The target is a thioredoxin from Cytophagales, a member of a family of small proteins known for reducing disulfide bonds.

Target sequence: MPSEKNEGTSEVPAGMSQDEFQKLIASTQPVLIDFFAPWCAPCKQMAPTLEKLTKEYAGKATIKTINYDDNKALARSLQVDEIPVFLLYKNGMLLWRGMGLMPEKEFREVIDGAL

Starting design, a 94-residue minibinder: EEEEELERELVEEMRRIAEAKDLRFSVSDRRRRRRRSGAEYRYITFYLERPDGEPYFQIFVATRVDNSRRERIRYRKALLDALSFVKLIAEMLD

Computed backbone of the complex, before any changes:
């Protein structure tokens, strides 16, 4: 029986497939993965910073926010058991993993170091 | 104390796993106090490097330094997560 999660609208986004994830992280530019959920207070606290950095790094790096509750299989495969967790990829290679309330300076340093 | 001892044990295990795969392992441990709240934060980076010094992987943990049970539990979980992830990436080298 097909899942309601496969309806393909903004209200019920299916989780990102492994193929979609692999294509995303294969970028030759840095990709910062941000696992987010609305119930996560530290995630919401960092959201303005991540929004600012997304604009600042446009064309040089991608910041991709992934809904944790909609992507539990992907999260499990990356050993994301609690949020916030951040992963930095480049050319399909995981370079950095961060956990906790991240200072803006650390995001900048890790992205800049991968440019 | 007991939490400090556990921290050392987990970090040493990470080092053993990394070095067994011919990776260099080092730790950066920094503390910062926020001026307005007085809250102290601890920023820990575990560096895994290839033998030639080229970066391979880094794990960053940010935690609040206080005696609250909640923050101690979060920190312990973060260290266990870091250890589990070192084991995972070491297995990927096989």
């Amino acid at each position: 029986m097909p899942s309601e999660k496969n309806e393909g609208t903004s209200e019920v986004p299916a989780g990102m497939s492994q193929d979609e994830f692999q294509k995303l992280i294969a970028s030759t530019q840095p990709v910062l993965i941000d696992f987010f959920a609305p119930w996560c207070a530290p995630c919401k606290q960092m959201a303005p910073t991540l929004e600012k950095l997304t604009k600042e790094y446009a064309g040089k790096a991608t910041i991709k926010t992934i809904n944790y509750d909609d992507n539990k299989a992907l999260a499990r495969s990356l050993q994301v058991d609690e949020i916030p967790v951040f992963l930095l990829y480049k050319n399909g290679m995981l370079l950095w993993r961060g956990m906790g309330l991240m200072p803006e300076k650390e995001f900048r340093e890790v992205i800049d170091g991968a440019l | 104390e007991e939490e400090e001892e556990l921290e050392r044990e987990l970090v040493e295990e990470m080092r053993r796993i990394a070095e067994a795969k011919d990776l260099r392992f080092s730790v950066s441990d920094r503390r910062r106090r926020r001026r307005r709240s007085g809250a102290e934060y601890r920023y820990i980076t575990f560096y895994l490097e290839r033998p030639d010094g080229e970066p391979y992987f880094q794990i960053f943990v940010a935690t609040r330094v206080d005696n609250s049970r909640r923050e101690r539990i979060r920190y312990r979980k973060a260290l266990l997560d870091a250890l589990s992830f070192v084991k995972l990436i070491a297995e990927m080298l096989d």

The site centres on a target strand running from Leu94 to Met99 and the loop from Gly100 to Pro103. A helix bearing Lys105, Glu106 and Glu109 lies on one flank, and Gln79, Asp81 and Glu82 lie on the other. The binder's third strand pairs with the target strand through backbone hydrogen bonds from binder residues 58, 60 and 62, while its second helix lies against the Gln79 flank.

All structures and effects on binding described here come from computation, and none was measured. Each design adds mutations to the incumbent, the best binder so far, and is compared with it.

What does F60S/A78R do to the starting design?

Result: The pair is predicted to strengthen binding greatly, and this design becomes the incumbent. On the binder's third strand, Phe60 lay against target Trp96, Met102, Pro103 and Glu106. Ser60 keeps the backbone pairing and hydrogen-bonds to Trp96 and Glu106, polar partners that a phenyl ring cannot satisfy. On the second helix, Ala78 only grazed target Met99, whereas Arg78 packs against it and forms a salt bridge with target Glu82. Both changes look useful, but this comparison cannot divide the credit.

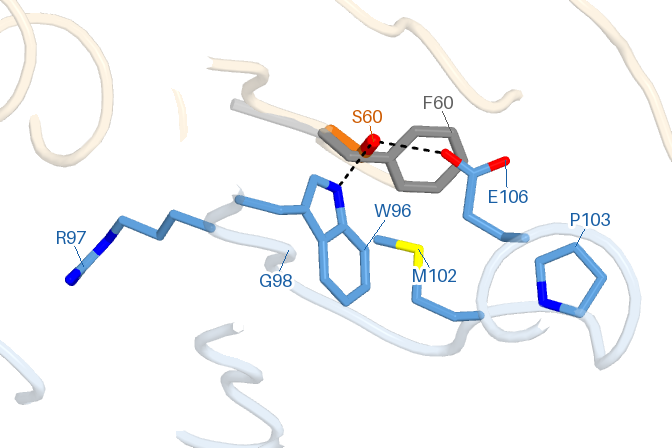
F60S beside target Trp96, Met102, Pro103 and Glu106, with the old side chain gray, the new one orange and target residues blue. Dashes in these pictures mark polar contacts in a single prediction; some don't hold up in repeat predictions, and the text doesn't count them.

How does A82M, in the binder's second helix, fare?

Result: It comes out behind in the prediction. Binder Ala82 scarcely reaches target Met99, and Met82 packs against it. The added contact does not explain the loss, though a long, flexible side chain may be costly to fit here.

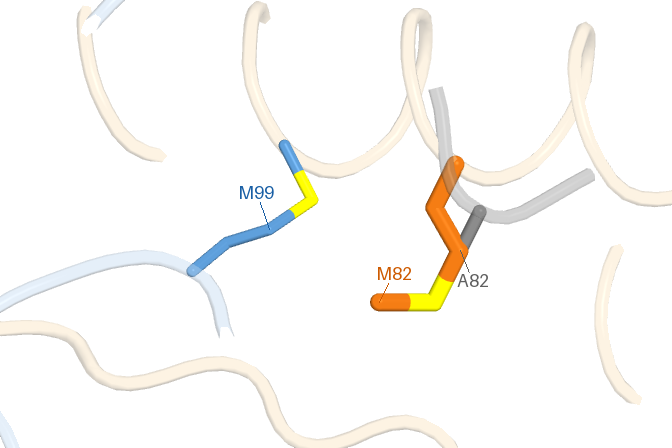
A82M beside target Met99.

What follows from F57I/A62T on the third strand?

Result: Predicted binding is about the same, so the incumbent stays. Binder Ile57 only brushes target Leu94 and Leu95, which Phe57 covered. Binder Thr62 keeps the backbone bond to target Met99, trades contact with Met102 for Leu101, and hydrogen-bonds to the Leu101 backbone. A loss and a gain may cancel, or both may be small.

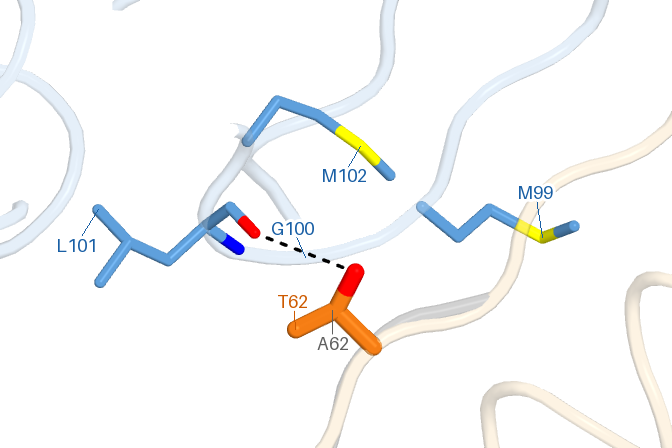
A62T beside target Met99, Gly100, Leu101 and Met102.

Does Q58R/R78K shift the balance?

Result: The prediction hardly moves, and neither mutation is kept. Like Gln58, binder Arg58 pairs with target Leu95 and Arg97 through its backbone and rests on Trp96. Binder Lys78 still touches target Met99 but gives up the salt bridge to Glu82, which binder Lys77 takes over. That handover may cushion the change.

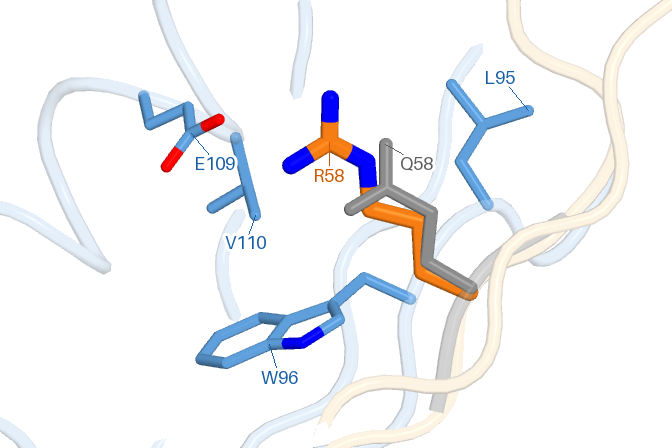
Q58R near target Leu95, Trp96, Glu109 and Val110.

What happens with R32Y, on the first strand?

Result: The mutation is predicted to stabilize the complex substantially, and it joins F60S/A78R in the incumbent. Binder Arg32 sat near the like charge of target Lys105. Tyr32 removes that pairing, lays its ring against target Met102 and Pro103, and hydrogen-bonds to the Leu101 backbone. Binder Tyr43 also gains contact with target Glu106. Replacing repulsion with coverage of a nonpolar loop probably accounts for the gain.

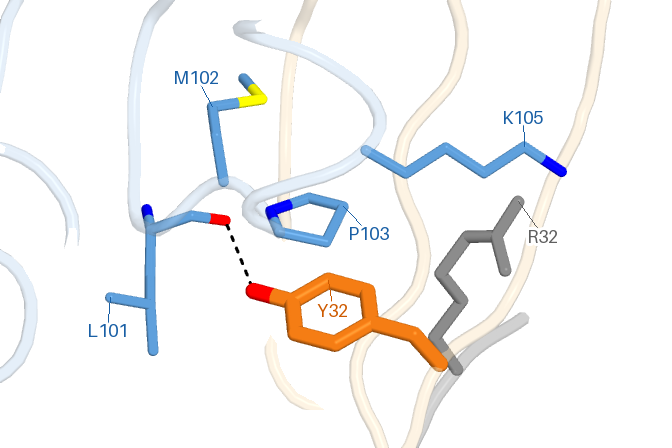
R32Y beside target Leu101, Met102, Pro103 and Lys105.

What is the effect of Y32F, which removes the hydroxyl?

Result: It comes out level in the prediction, and Tyr32 stays. Binder Phe32 loses the hydrogen bond but packs against target Leu101, Met102 and Pro103. The benefit at this position therefore seems to come from the ring and the removal of positive charge.

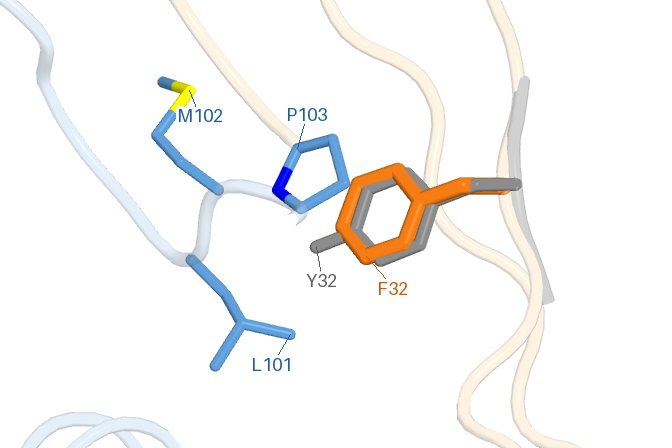
Y32F beside target Leu101, Met102 and Pro103.

How does the third strand respond to I59V/A62L?

Result: This design falls far behind in the prediction. Binder Val59 barely reaches target Arg97 and Met99, against which Ile59 packed. Binder Leu62 extends beyond Ala62's contact with target Gly100 to touch Leu101. Meanwhile, binder Tyr32 loses its hydrogen bond and its contact with target Met102, and binder Tyr41 leaves target Leu101. Leucine may crowd these rings off the loop, although the shorter residue 59 could share the blame.

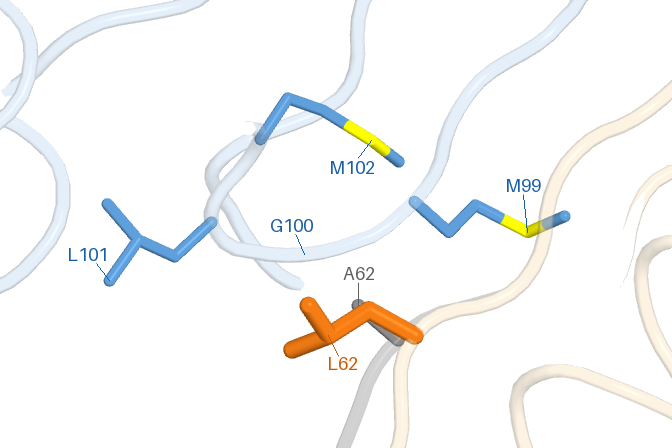
A62L beside target Met99, Gly100, Leu101 and Met102.

What does R34V/Y56F change?

Result: Little changes in predicted binding, and the incumbent stands. Binder Arg34 touched target Leu101, while Val34 touches target Gln45 and binder Tyr32 picks up contact with Leu101. Either ring at binder position 56 only skims target Leu94 and Leu95. Binder Phe85 loses contact with target Gln79 without evident cost.

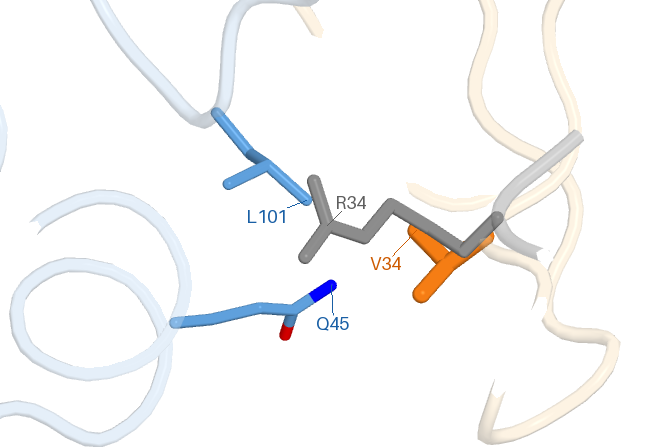
R34V near target Gln45 and Leu101.

And R36Q, in a binder loop?

Result: It is predicted to leave binding essentially unchanged and is not retained. Neither side chain makes a lasting contact with the target, which probably explains the indifference. Binder Arg74 gains a contact with target Glu82, to no clear benefit.

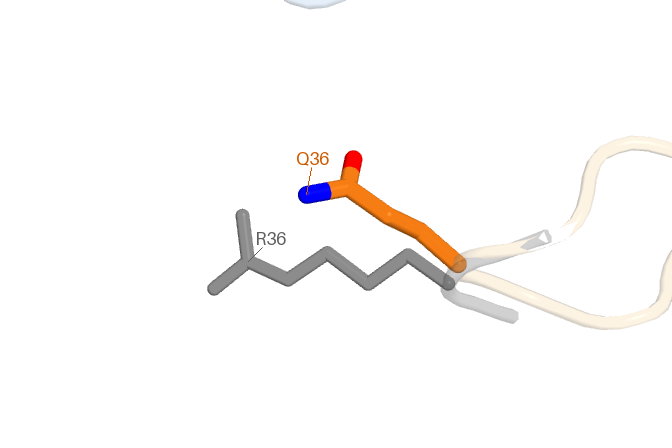
R36Q, with no target residue close enough to be drawn.

Where does F57W/D81Y leave the design?

Result: The pair is predicted to weaken binding. Binder Phe57 lay along target Leu94 through Arg97, and Trp57 exchanges that broad packing for a hydrogen bond to the Leu94 backbone. Binder Tyr81 replaces an aspartate that sat near the target's own Asp81, and it hydrogen-bonds to that residue and touches target Met99. However, binder Tyr32 and Tyr43 lose target Met102, and binder Ile59 loses target Arg97. Lost packing may outweigh the new polar bonds, but neither mutation is isolated.

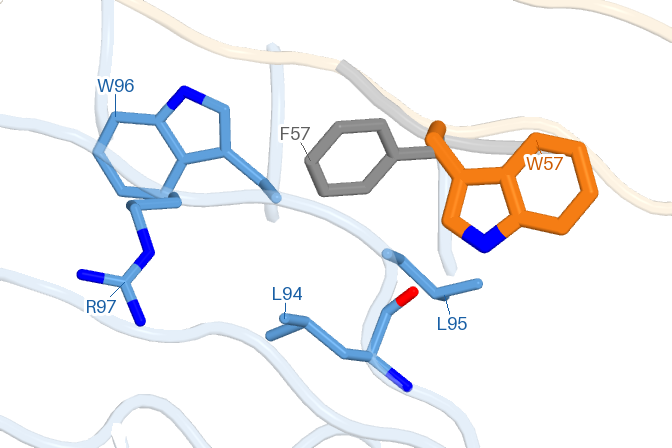
F57W beside target Leu94, Leu95, Trp96 and Arg97.

What about R78A, which restores the starting residue?

Result: The reversion is predicted to destabilize the complex. Binder Ala78 loses the packing and salt bridge with target Glu82 and hardly reaches Met99. Binder Tyr32 and Phe57 also shed contacts. Arg78 thus contributes in its own right in this incumbent, though the separate value of Ser60 remains unknown.

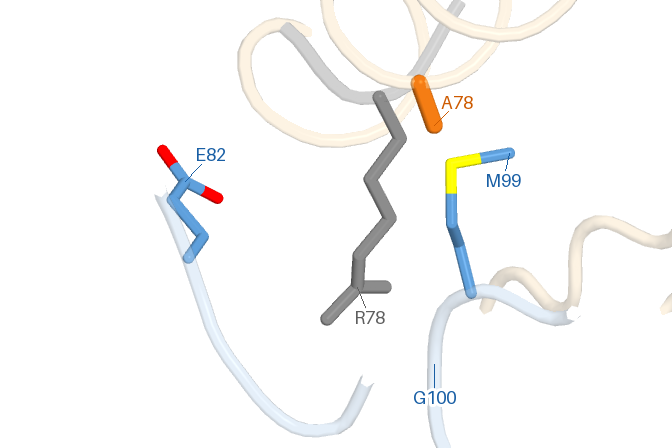
R78A near target Glu82, Met99 and Gly100.

How does R30H perform on the first strand?

Result: It comes out behind the incumbent in the prediction. Binder Arg30 forms salt bridges with target Glu106 and Glu109, despite lying near Lys105. The shorter, mostly neutral His30 has no steady partner on the target. Here the attraction to the glutamates appears to outweigh the nearby like charge.

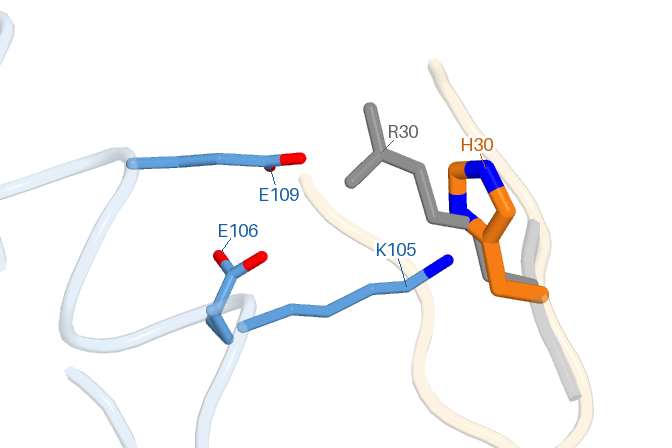
R30H near target Lys105, Glu106 and Glu109.

What comes of A62L/F85Y?

Result: The design comes out far behind in the prediction, with no reliable binding arrangement from which to read new contacts. In the incumbent, binder Ala62 sits against target Gly100, and binder Phe85 against target Gln79, Leu94 and Arg97. Both designs containing Leu62 fare very poorly, which casts suspicion on bulk there, but the added hydroxyl at 85 could also be at fault.

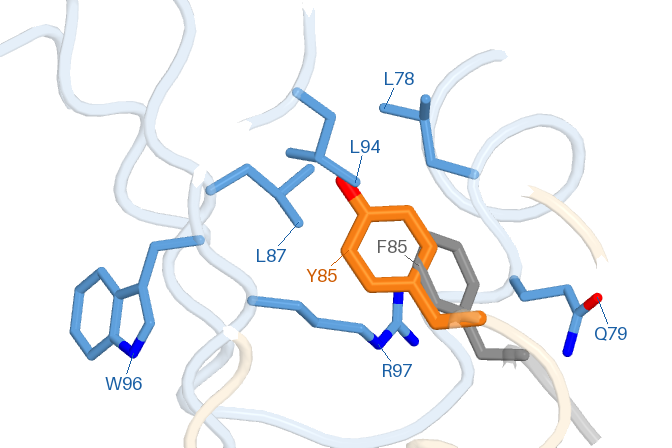
F85Y laid onto the incumbent's pose, near target Leu78, Gln79, Leu94 and Arg97.

What does the model make of Y41L/R74H?

Result: Binding is predicted to weaken. On the binder's second strand, Leu41 touches target Leu101 as Tyr41 did. On the helix, binder His74 hydrogen-bonds to target Glu82, which Arg74 barely reached. Elsewhere, binder Arg30 loses its salt bridge to target Glu106, and binder Tyr32 loses its hydrogen bond and its contact with target Met102. These indirect losses may explain the decline, though they cannot be assigned to one mutation.

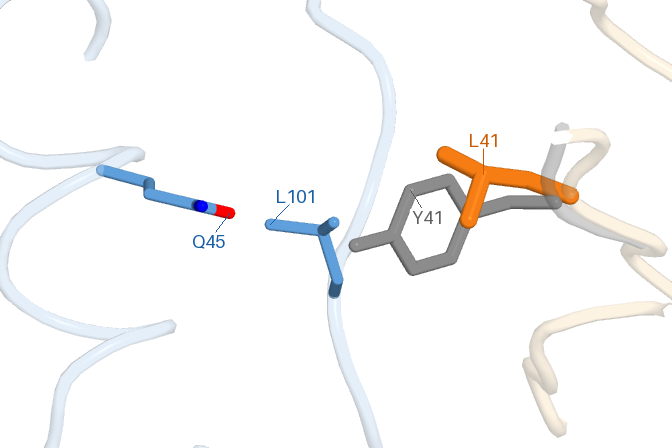
Y41L near target Gln45 and Leu101.

How does R78H compare?

Result: The two designs are about even in the prediction, so Arg78 remains. Binder His78 makes no salt bridge but packs against target Glu82, Ile83, Met99 and Gly100, while binder Asp81 gains hydrogen bonds to the target backbone. Together with the lysine and alanine variants, this suggests that position 78 needs enough side chain to reach the target, and that its salt bridge is replaceable.

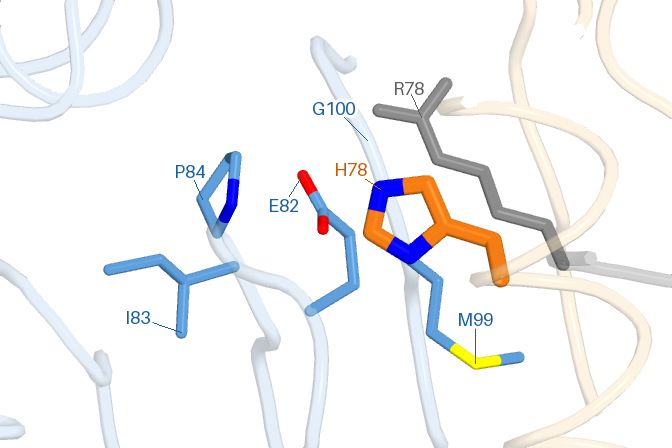
R78H beside target Glu82, Ile83, Met99 and Gly100.

What is the outcome of R33V/F85M?

Result: A less stable complex is predicted. Binder position 33 has no steady target contact with either residue. Binder Met85 retains only Arg97 of the ring's target partners, losing Gln79 and Leu94, and binder Phe57 slips off target Arg97. Reduced coverage at 85 is the likelier cause, although Val33 might affect the binder's own strand.

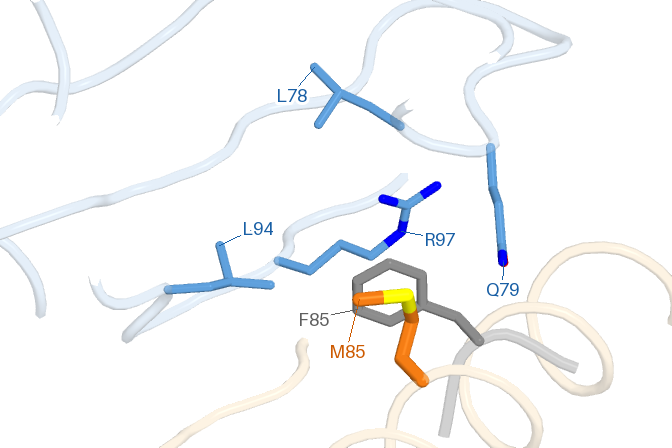
F85M near target Leu78, Gln79, Leu94 and Arg97.

What does Y43Q do on the second strand?

Result: It is predicted to weaken binding. Binder Tyr43 covered target Met102, Pro103 and Glu106. Gln43 keeps Met102 and hydrogen-bonds to Glu106 but loses Pro103, and binder Tyr32 loses its contact with target Met102. The new bond apparently cannot replace a broad ring on this loop.

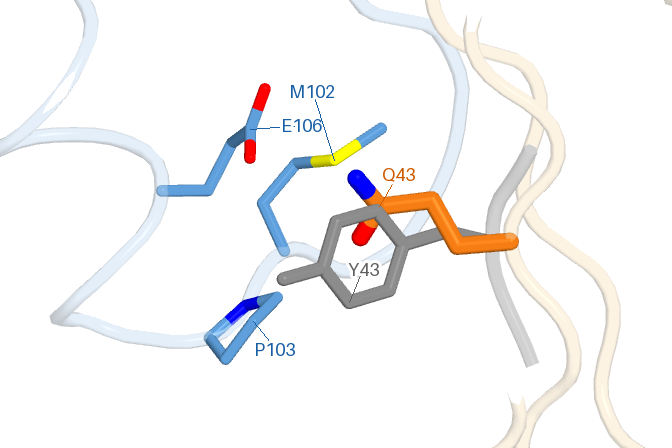
Y43Q beside target Met102, Pro103 and Glu106.

How does A82E affect the interface?

Result: The prediction puts it behind the incumbent. Where binder Ala82 made only glancing contact, Glu82 packs against target Arg97 and Met99 and forms a salt bridge with Arg97. But binder Ile59 loses both of those partners, and binder Tyr43 loses target Met102. Since methionine also does worse here, this position probably favors a small residue.

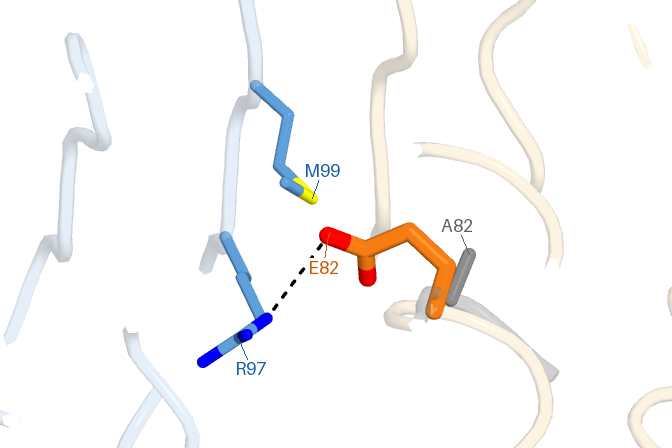
A82E beside target Arg97 and Met99.

The best design overall carries R32Y/F60S/A78R. It comes out far ahead of the start in the prediction, and its interface is modelled with confidence.

Final sequence: EEEEELERELVEEMRRIAEAKDLRFSVSDRRYRRRRSGAEYRYITFYLERPDGEPYFQISVATRVDNSRRERIRYRKRLLDALSFVKLIAEMLD

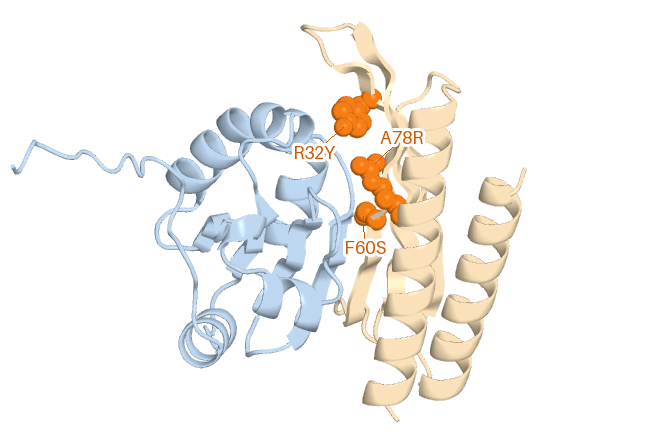
The whole final complex, with the target pale blue, the binder pale orange and the side chains that differ from the start as orange spheres.

Against this target, the predictions favor a binder strand whose residues 58, 60 and 62 pair with the backbone of target Leu95, Arg97 and Met99. The best design has a small, polar Ser60 bonding to target Trp96 and Glu106, with Phe57, Ile59 and Phe85 covering the surface around target Leu94, Arg97 and Met99. Over target Met102 and Pro103, the predictions favor aromatic rings: tyrosine or phenylalanine at binder position 32, and tyrosine at 43. They also favor Arg30 facing target Glu106 and Glu109, and a sizeable residue at 78, such as arginine or histidine, reaching target Glu82 and Met99.

The predictions argue against arginine at binder position 32 beside target Lys105, alanine at 78, long side chains at 82 and probably leucine at 62. A new hydrogen bond or salt bridge tends not to pay when it comes at the expense of packing on the target's strand and loop.